# A minibinder against a Chlorobiales blue light sensor protein

The binder covers a surface of the blue light sensor protein from Chlorobiales made up of a helix face, a neighbouring strand and a patch near the C-terminus. None of these binders has been made or assayed, so every structure and binding effect is a prediction.

Target sequence: MGLYRLVYYSVASDTLSLEDVKEISRKASLNNAKRAISGALLFCEGKFLQTLEGGIHEVNYTLSRIMQDPRHKDIKLLEFKRVAKRMFRGWDMSLVFFATAREFQAEYSKYSAVREFDPLAMEPESCIELLHELIEKSRRNPLTMSAA

Starting binder: MDYSKYLSASDPGDPEQRERLKNVLEELLKEFPDVGQLFQLANFRSPKSFKIFLKNAEEVLEELRKERQ

A model of the two together, with the target as the first chain:
Amino acid sequence: MGLYRLVYYSVASDTLSLEDVKEISRKASLNNAKRAISGALLFCEGKFLQTLEGGIHEVNYTLSRIMQDPRHKDIKLLEFKRVAKRMFRGWDMSLVFFATAREFQAEYSKYSAVREFDPLAMEPESCIELLHELIEKSRRNPLTMSAA
Amino acid sequence: MDYSKYLSASDPGDPEQRERLKNVLEELLKEFPDVGQLFQLANFRSPKSFKIFLKNAEEVLEELRKERQ
Repeated sequence: MGLYRLVYYSVASDTLSLEDVKEISRKASLNNAKRAISGALLFCEGKFLQTLEGGIHEVNYTLSRIMQDPRHKDIKLLEFKRVAKRMFRGWDMSLVFFATAREFQAEYSKYSAVREFDPLAMEPESCIELLHELIEKSRRNPLTMSAA
Repeated sequence: MDYSKYLSASDPGDPEQRERLKNVLEELLKEFPDVGQLFQLANFRSPKSFKIFLKNAEEVLEELRKERQ
């Protein structure tokens, strides 16, 4: 079986609380460990940007479960491809949470001409690189986890 | 299938590229429906992302066919 990566964007439900975001991250970590899925989840400006890496069946199953989750609306698939190796490590879902894109402007401005957080206007490869940079930064500086 | 709802107003696709996308999505839905249903969520705003997605979708179909054998 090959290794696959997908990237998707979604809009958070209007009723989403901070506790809902924490629970999404906790459940994702448990499920990812069981299914050998790695990835990252960014929540910013009421929007989710997520990447998942794993076997084709496990990645499909996981996204299909997300499609059933009322906390995710307007799910858009930005990329789905076979990859030679994982970019994200570990079996847990790494969560990065920002109120606005200004909080990571140095990283975001490399990939976007606009201030608003708009993954649909970014290249999928840029979404992956942004997620990777933010996860690496958050491991060295846990300020992004203070909302947890 | 009407693929116009999967292509944004910024879709660069010439008729040949649009036909290729239609064909790969139809084959995925037919042969690998759980994967095909996810590809129906595709949305594009740039010519580059459309071409990349099309190439990747064709490669996924090819790999799934090889693994089935």

The 69-residue binder meets this surface with its second and third helices and the loop between them. Each candidate is compared with the parent sequence, the best design up to that point. Substitutions always belong to the binder, and target residues are marked as such.

## Helix 2, the loop and helix 3

Q: What does Leu41Asp/Arg45Ala do to helix 2 and the loop?

A: It is predicted to weaken binding, and no reliable pose emerges. In the parent, Leu41 rests on target Met67 and shares a backbone hydrogen bond with target Leu77, while Arg45 lies against target Leu120. A charged aspartate probably suits the greasy methionine poorly, though the two substitutions cannot be separated.

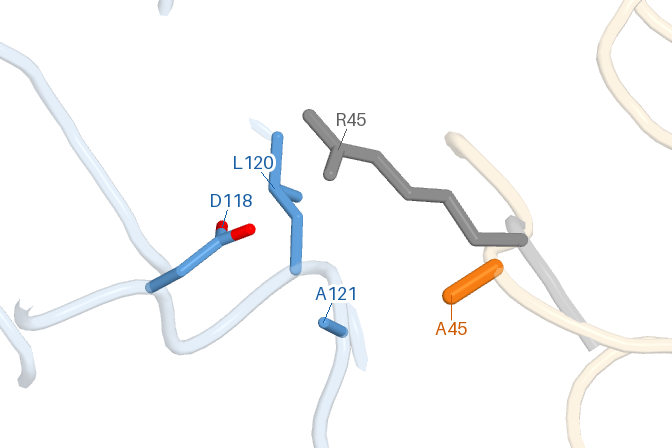
Arg45Ala near target Asp118, Leu120 and Ala121, with the old side chain gray, the new one orange and the target's residues blue. Only one of the repeated predictions is pictured each time, with dashes for its possible hydrogen bonds; some don't hold up in repeat predictions, and the text doesn't count them.

Q: How does Phe39Tyr/Glu67Gln compare?

A: It scores below the parent, with its placement uncertain. Phe39 had met target Phe80, and Glu67 had touched target Met1 and hydrogen-bonded to the backbone of target Gly2. Burying a hydroxyl may be costly, or the lost charge may matter.

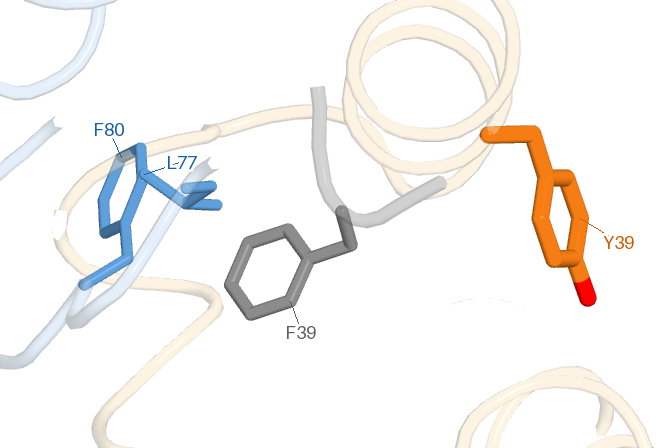
Phe39Tyr beside target Leu77 and Phe80.

Q: What follows from Phe39Ala/Leu41Trp, both in helix 2?

A: Computed binding goes down, and the binder has no dependable position. Alanine would leave a gap at target Phe80, while tryptophan may crowd target Met67.

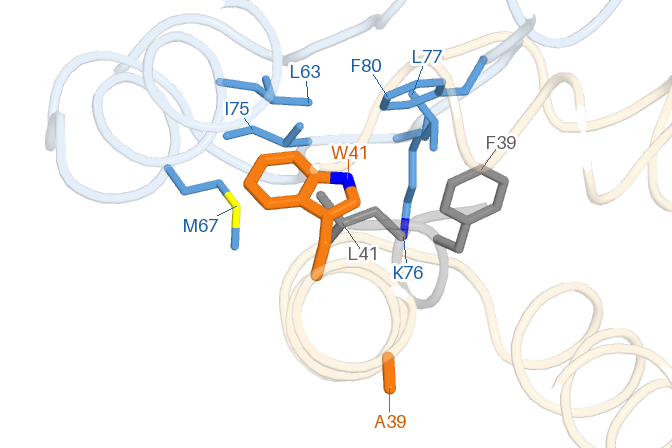
Leu41Trp and Phe39Ala near target Leu63, Met67, Leu77 and Phe80.

Q: What about Asn43Glu/Glu63Asp, in the loop and helix 3?

A: The pair is superior by the score and becomes the parent sequence. Asn43 simply lay against target Lys76. Glu43 adds a salt bridge to it, contact with target Leu120 and a backbone hydrogen bond to target Leu77. The shorter Asp63 keeps the salt bridge to target Arg82 and hydrogen-bonds to target Tyr4. Both acids face positive partners, and either could supply the gain.

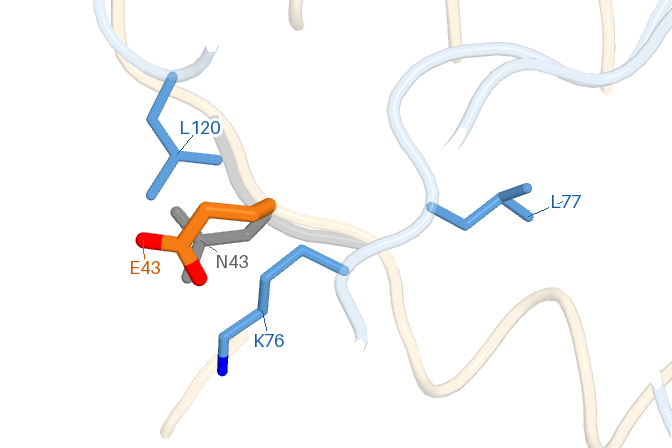
Asn43Glu with target Lys76, Leu77 and Leu120.

## Along the target strand

Q: How does Phe39Tyr/Ala42Ile fare?

A: It is strongly disfavored by the calculation, which settles on no pose. Phe39 sat against target Phe80, and the loop residue Ala42 only grazed target Leu77. Both substitutions add bulk, possibly more than this region accepts.

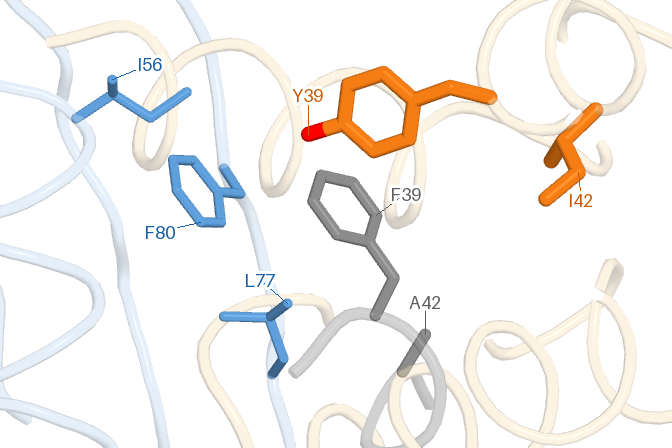
Phe39Tyr and Ala42Ile near target Ile56, Leu77 and Phe80.

Q: What is the effect of Arg45Ala/Val60Ile?

A: Computed binding goes up sharply, and both substitutions are carried forward. Val60 in helix 3 touched target Tyr4, and isoleucine, one carbon larger, also reaches target Phe80. Ala45 only brushes target Leu120 and Ala121, where arginine had packed. Binder Glu59 gains a salt bridge to target Arg82. Fuller hydrophobic packing is a plausible cause, though neither substitution is tried alone. Ala45 is evidently tolerated here, which points to Leu41Asp as the trouble in the first candidate.

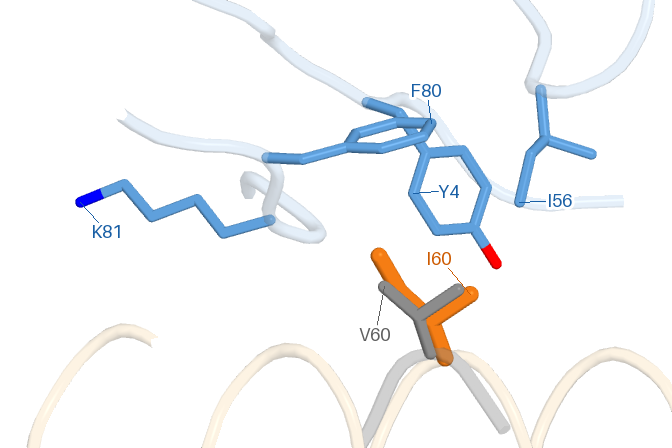
Val60Ile with target Tyr4, Ile56, Phe80 and Lys81.

Q: What does Phe39Tyr/Ala42Ile do in this new parent?

A: It again scores far below the parent, without a trustworthy pose. The changes at positions 45 and 60 apparently do nothing to accommodate this pair beside target Phe80 and Leu77.

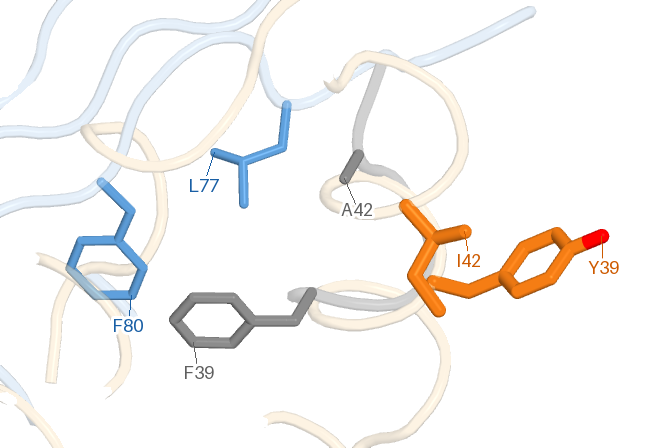
Phe39Tyr and Ala42Ile near target Leu77 and Phe80.

## The end of helix 3 and the loop

Q: How does Leu64Phe/Glu67Asp compare?

A: It scores about level, so the parent stays. Leu64 contacts target Ile56, and phenylalanine extends to target His57 and Asn60. Asp67 keeps the hydrogen bond that Glu67 now makes to target His57, but binder Val35 loses target Asn60. A wider contact area does not by itself improve the prediction.

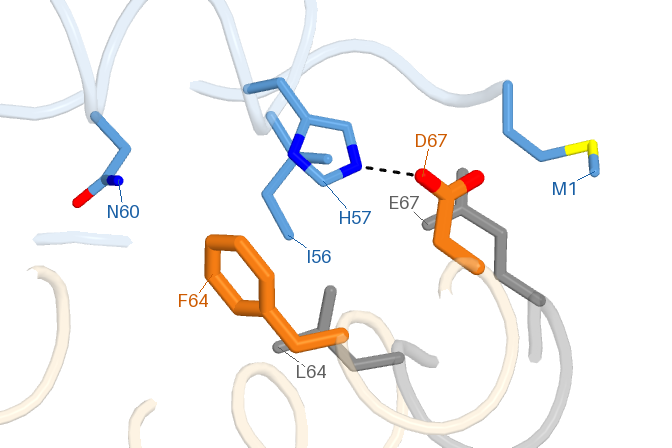
Leu64Phe and Glu67Asp with target Met1, Ile56, His57 and Asn60.

Q: What happens with Glu43Phe/Ala45Val in the loop?

A: It is predicted to weaken binding greatly. Phe43 makes no lasting contact, giving up glutamate's packing on target Lys76 and its backbone hydrogen bond to target Leu77. Val45 now touches that leucine, but binder Glu59 loses its salt bridge to target Arg82. Hydrophobic bulk seems a poor replacement for this polar arrangement.

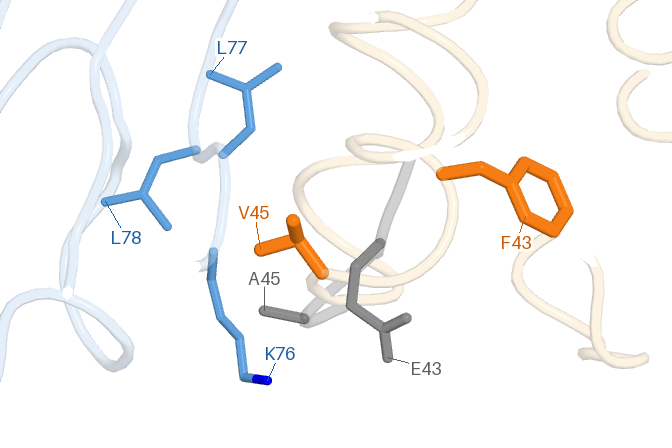
Glu43Phe and Ala45Val near target Lys76, Leu77 and Leu78.

## Helix 2 and its neighbours

Q: How does Gln37Thr/Ser49Leu, in helices 2 and 3, perform?

A: It is markedly inferior by the score. Thr37 sits closer to target Ser64 and Met67 than glutamine did, and Leu49 keeps serine's contact with target Pro124. However, binder residues 41 and 43 both lose their backbone hydrogen bonds to target Leu77, and binder Ser46 loses its bond to target Glu123. Those losses probably outweigh the new packing.

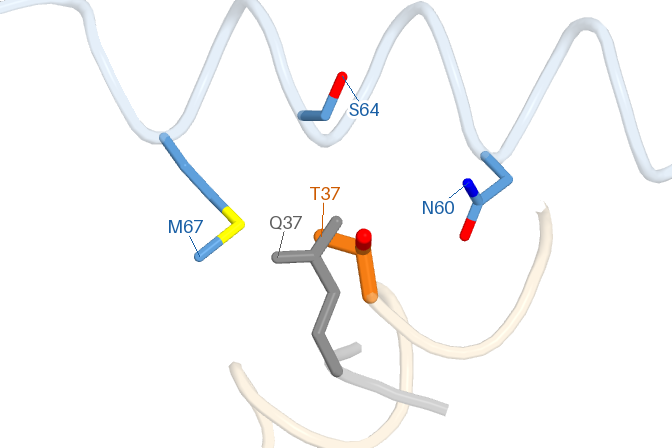
Gln37Thr with target Asn60, Ser64 and Met67.

Q: What comes of Val35His/Leu64Tyr?

A: Computed binding drops steeply, and the pose is unresolved. Val35 lay against target Asn60, and Leu64 against target Ile56. Since phenylalanine was tolerated at position 64, a ring there is unlikely to be the whole problem. The histidine or the tyrosine hydroxyl may be responsible.

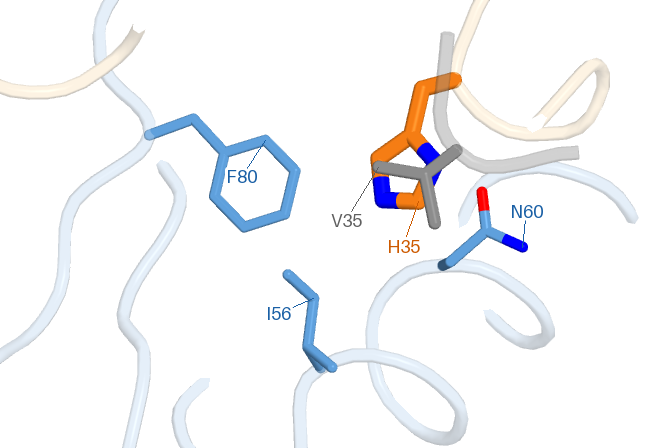
Val35His near target Ile56, Asn60 and Phe80.

Q: And Arg18Lys/Val35Ile?

A: The calculation favors it, making it the parent sequence. Ile35 keeps valine's contact with target Asn60 and adds target Ile56, while binder Phe53 gains target Leu78. Position 18, in helix 1, has no stable target contact before or after. The slightly larger hydrophobe at 35 is therefore the likelier cause, although it is not isolated.

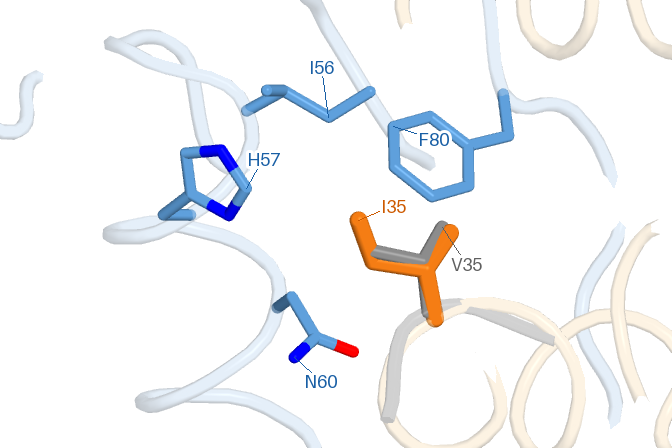
Val35Ile with target Ile56, His57, Asn60 and Phe80.

Q: What does Gln37Lys/Ala42Ile do?

A: It scores well below the parent. Lys37 loses glutamine's faint contact with target Ser64 and Met67. Ile42 presses on target Leu77 more than alanine did, but binder Phe53 loses target Leu78 and Glu79, and binder Asp63 stops packing on target Tyr4. The substitutions may be nudging helix 3 out of place.

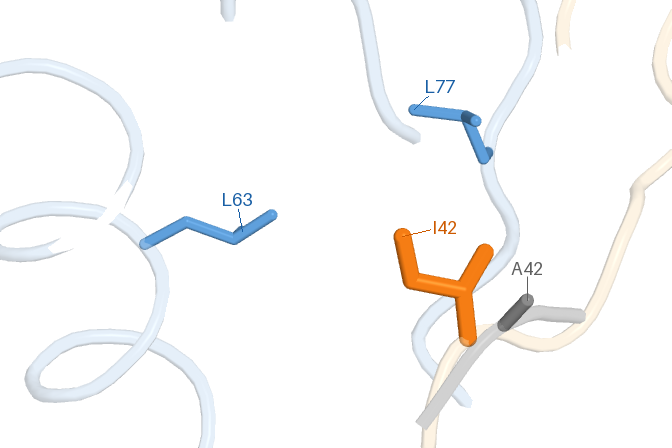
Ala42Ile with target Leu63 and Leu77.

Q: How does Ala42Ile/Pro47Ala fare?

A: It is inferior by the score. Ile42 only grazes target Leu77, as alanine did, and position 47 in helix 3 stays clear of the target. The contacts do not explain the decline, though every candidate containing Ile42 has scored below its parent.

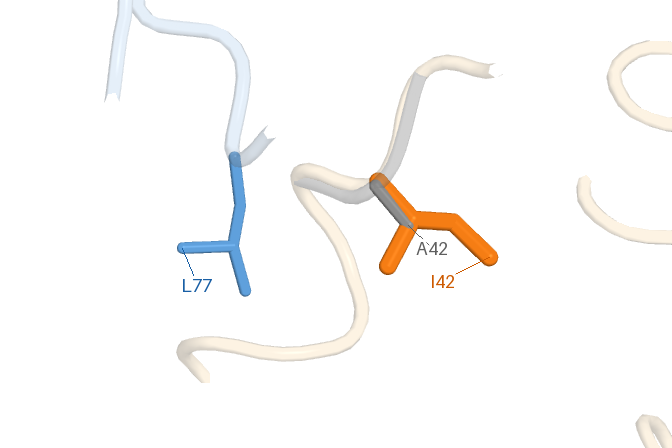
Ala42Ile beside target Leu77.

Q: What is predicted for Leu41Ser/Lys55Glu?

A: Computed binding falls a long way, and the binder shifts. Ser41 hardly reaches target Met67 and lacks leucine's backbone hydrogen bond to target Leu77. Binder Ile35, Glu43 and Ser46 also lose contacts. Position 55 in helix 3 makes no steady contact either way, suggesting that leucine's side chain helps hold the backbone against the strand.

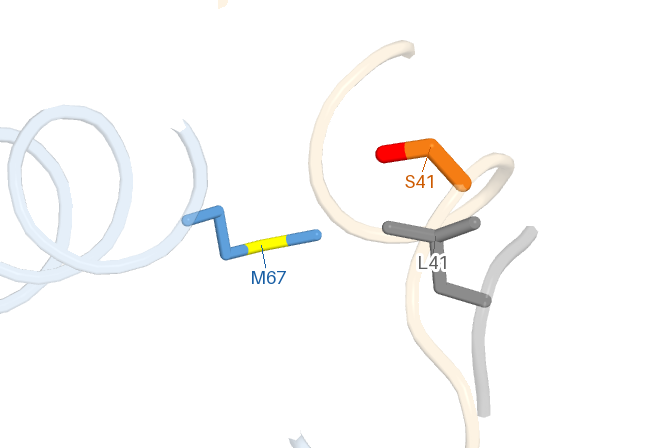
Leu41Ser beside target Met67.

Q: What about Ile35Leu/Leu38Glu?

A: It is heavily disfavored, with no credible pose. Ile35 covered target Ile56 and Asn60, and Leu38 covered target Asn60 and Leu63. Placing a charge against that leucine is the likely penalty, though the altered shape at position 35 may contribute.

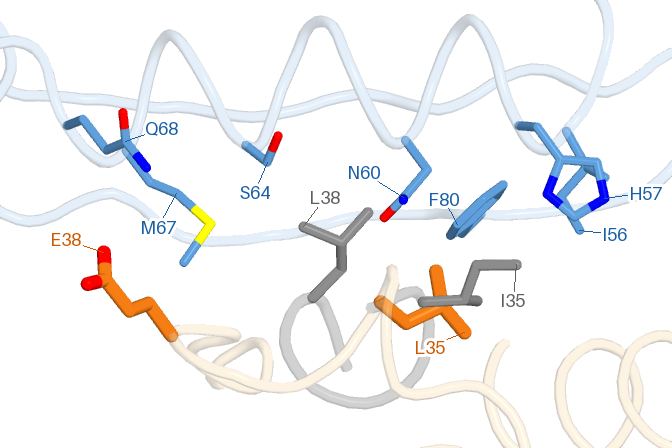
Leu38Glu and Ile35Leu near target Ile56, Asn60, Ser64 and Met67.

## Helices 2 and 3 together

Q: How does Phe39Met/Leu64Phe compare?

A: It scores far below the parent. Met39 still touches target Phe80, and Phe64 again spreads from target Ile56 to His57 and Asn60. A few contacts appear elsewhere, while binder Phe53 loses target Leu78. Because Phe64 was part of a neutral pair earlier, the lost aromatic ring at 39 is the stronger suspect.

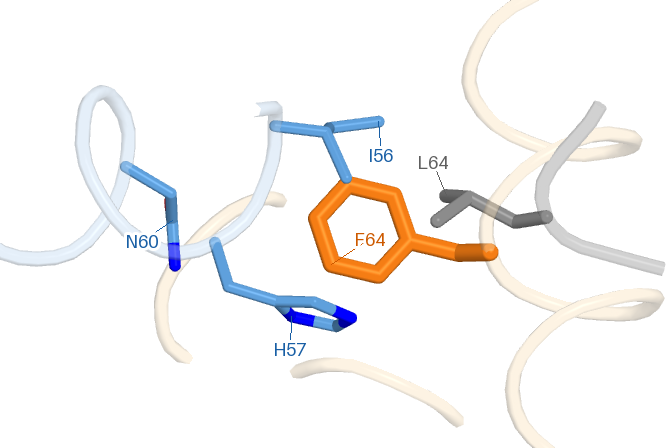
Leu64Phe with target Ile56, His57 and Asn60.

Q: What does Leu41Ile/Asn56Glu do?

A: It is predicted to weaken binding substantially, and the placement becomes unreliable. Leu41 met target Met67 and Leu77, and Asn56 lay against target Lys81. Isoleucine branches next to the backbone and might disturb the hydrogen bond to the strand. Glutamate looks well matched to a lysine, but cannot be cleared of blame.

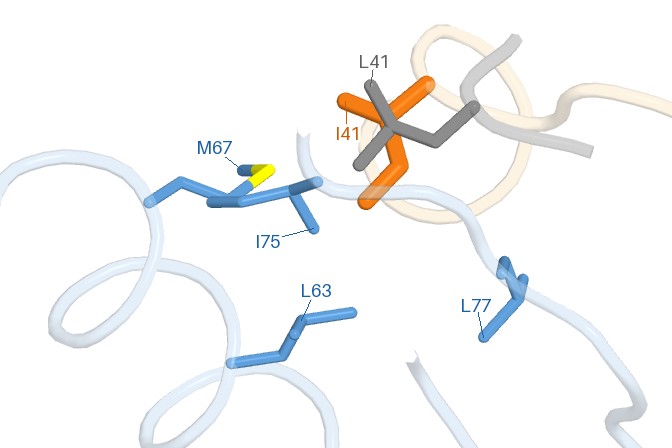
Leu41Ile near target Leu63, Met67, Ile75 and Leu77.

## The whole interface

The best design carries Arg18Lys/Val35Ile/Asn43Glu/Arg45Ala/Val60Ile/Glu63Asp. It scores far above the starting binder, and its interface is predicted with confidence.

Final binder: MDYSKYLSASDPGDPEQKERLKNVLEELLKEFPDIGQLFQLAEFASPKSFKIFLKNAEEILEDLRKERQ

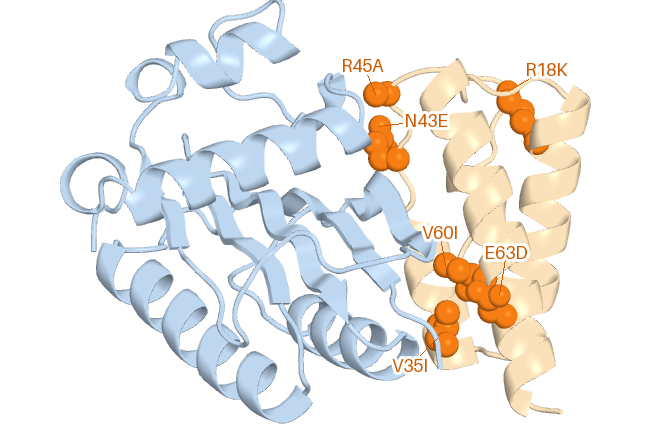
The final complex, with the target pale blue, the binder pale orange and side chains that differ from the start as orange spheres.

The predictions favor a closely fitted hydrophobic centre. Binder Ile35, Leu38 and Leu64 cover the target helix around Ile56, Asn60 and Leu63. Binder Phe39 and Ile60 meet target Phe80, and binder Phe53 lies along the strand. Both steps from valine to isoleucine were part of improved candidates.

At the strand's edge, they favor binder Leu41 against target Met67, a small Ala42, and backbone hydrogen bonds from positions 41 and 43 to target Leu77. Around the rim, they favor acids facing bases: binder Glu43 by target Lys76, and binder Asp63 by target Arg82.

Substitutions came in pairs, so blame for any one is inferred. With that limit, the predictions argue against replacing binder Phe39 or Leu41, putting polar groups at 35 or 38, enlarging Ala42, or trading the loop's hydrogen bonds for extra hydrophobic contact.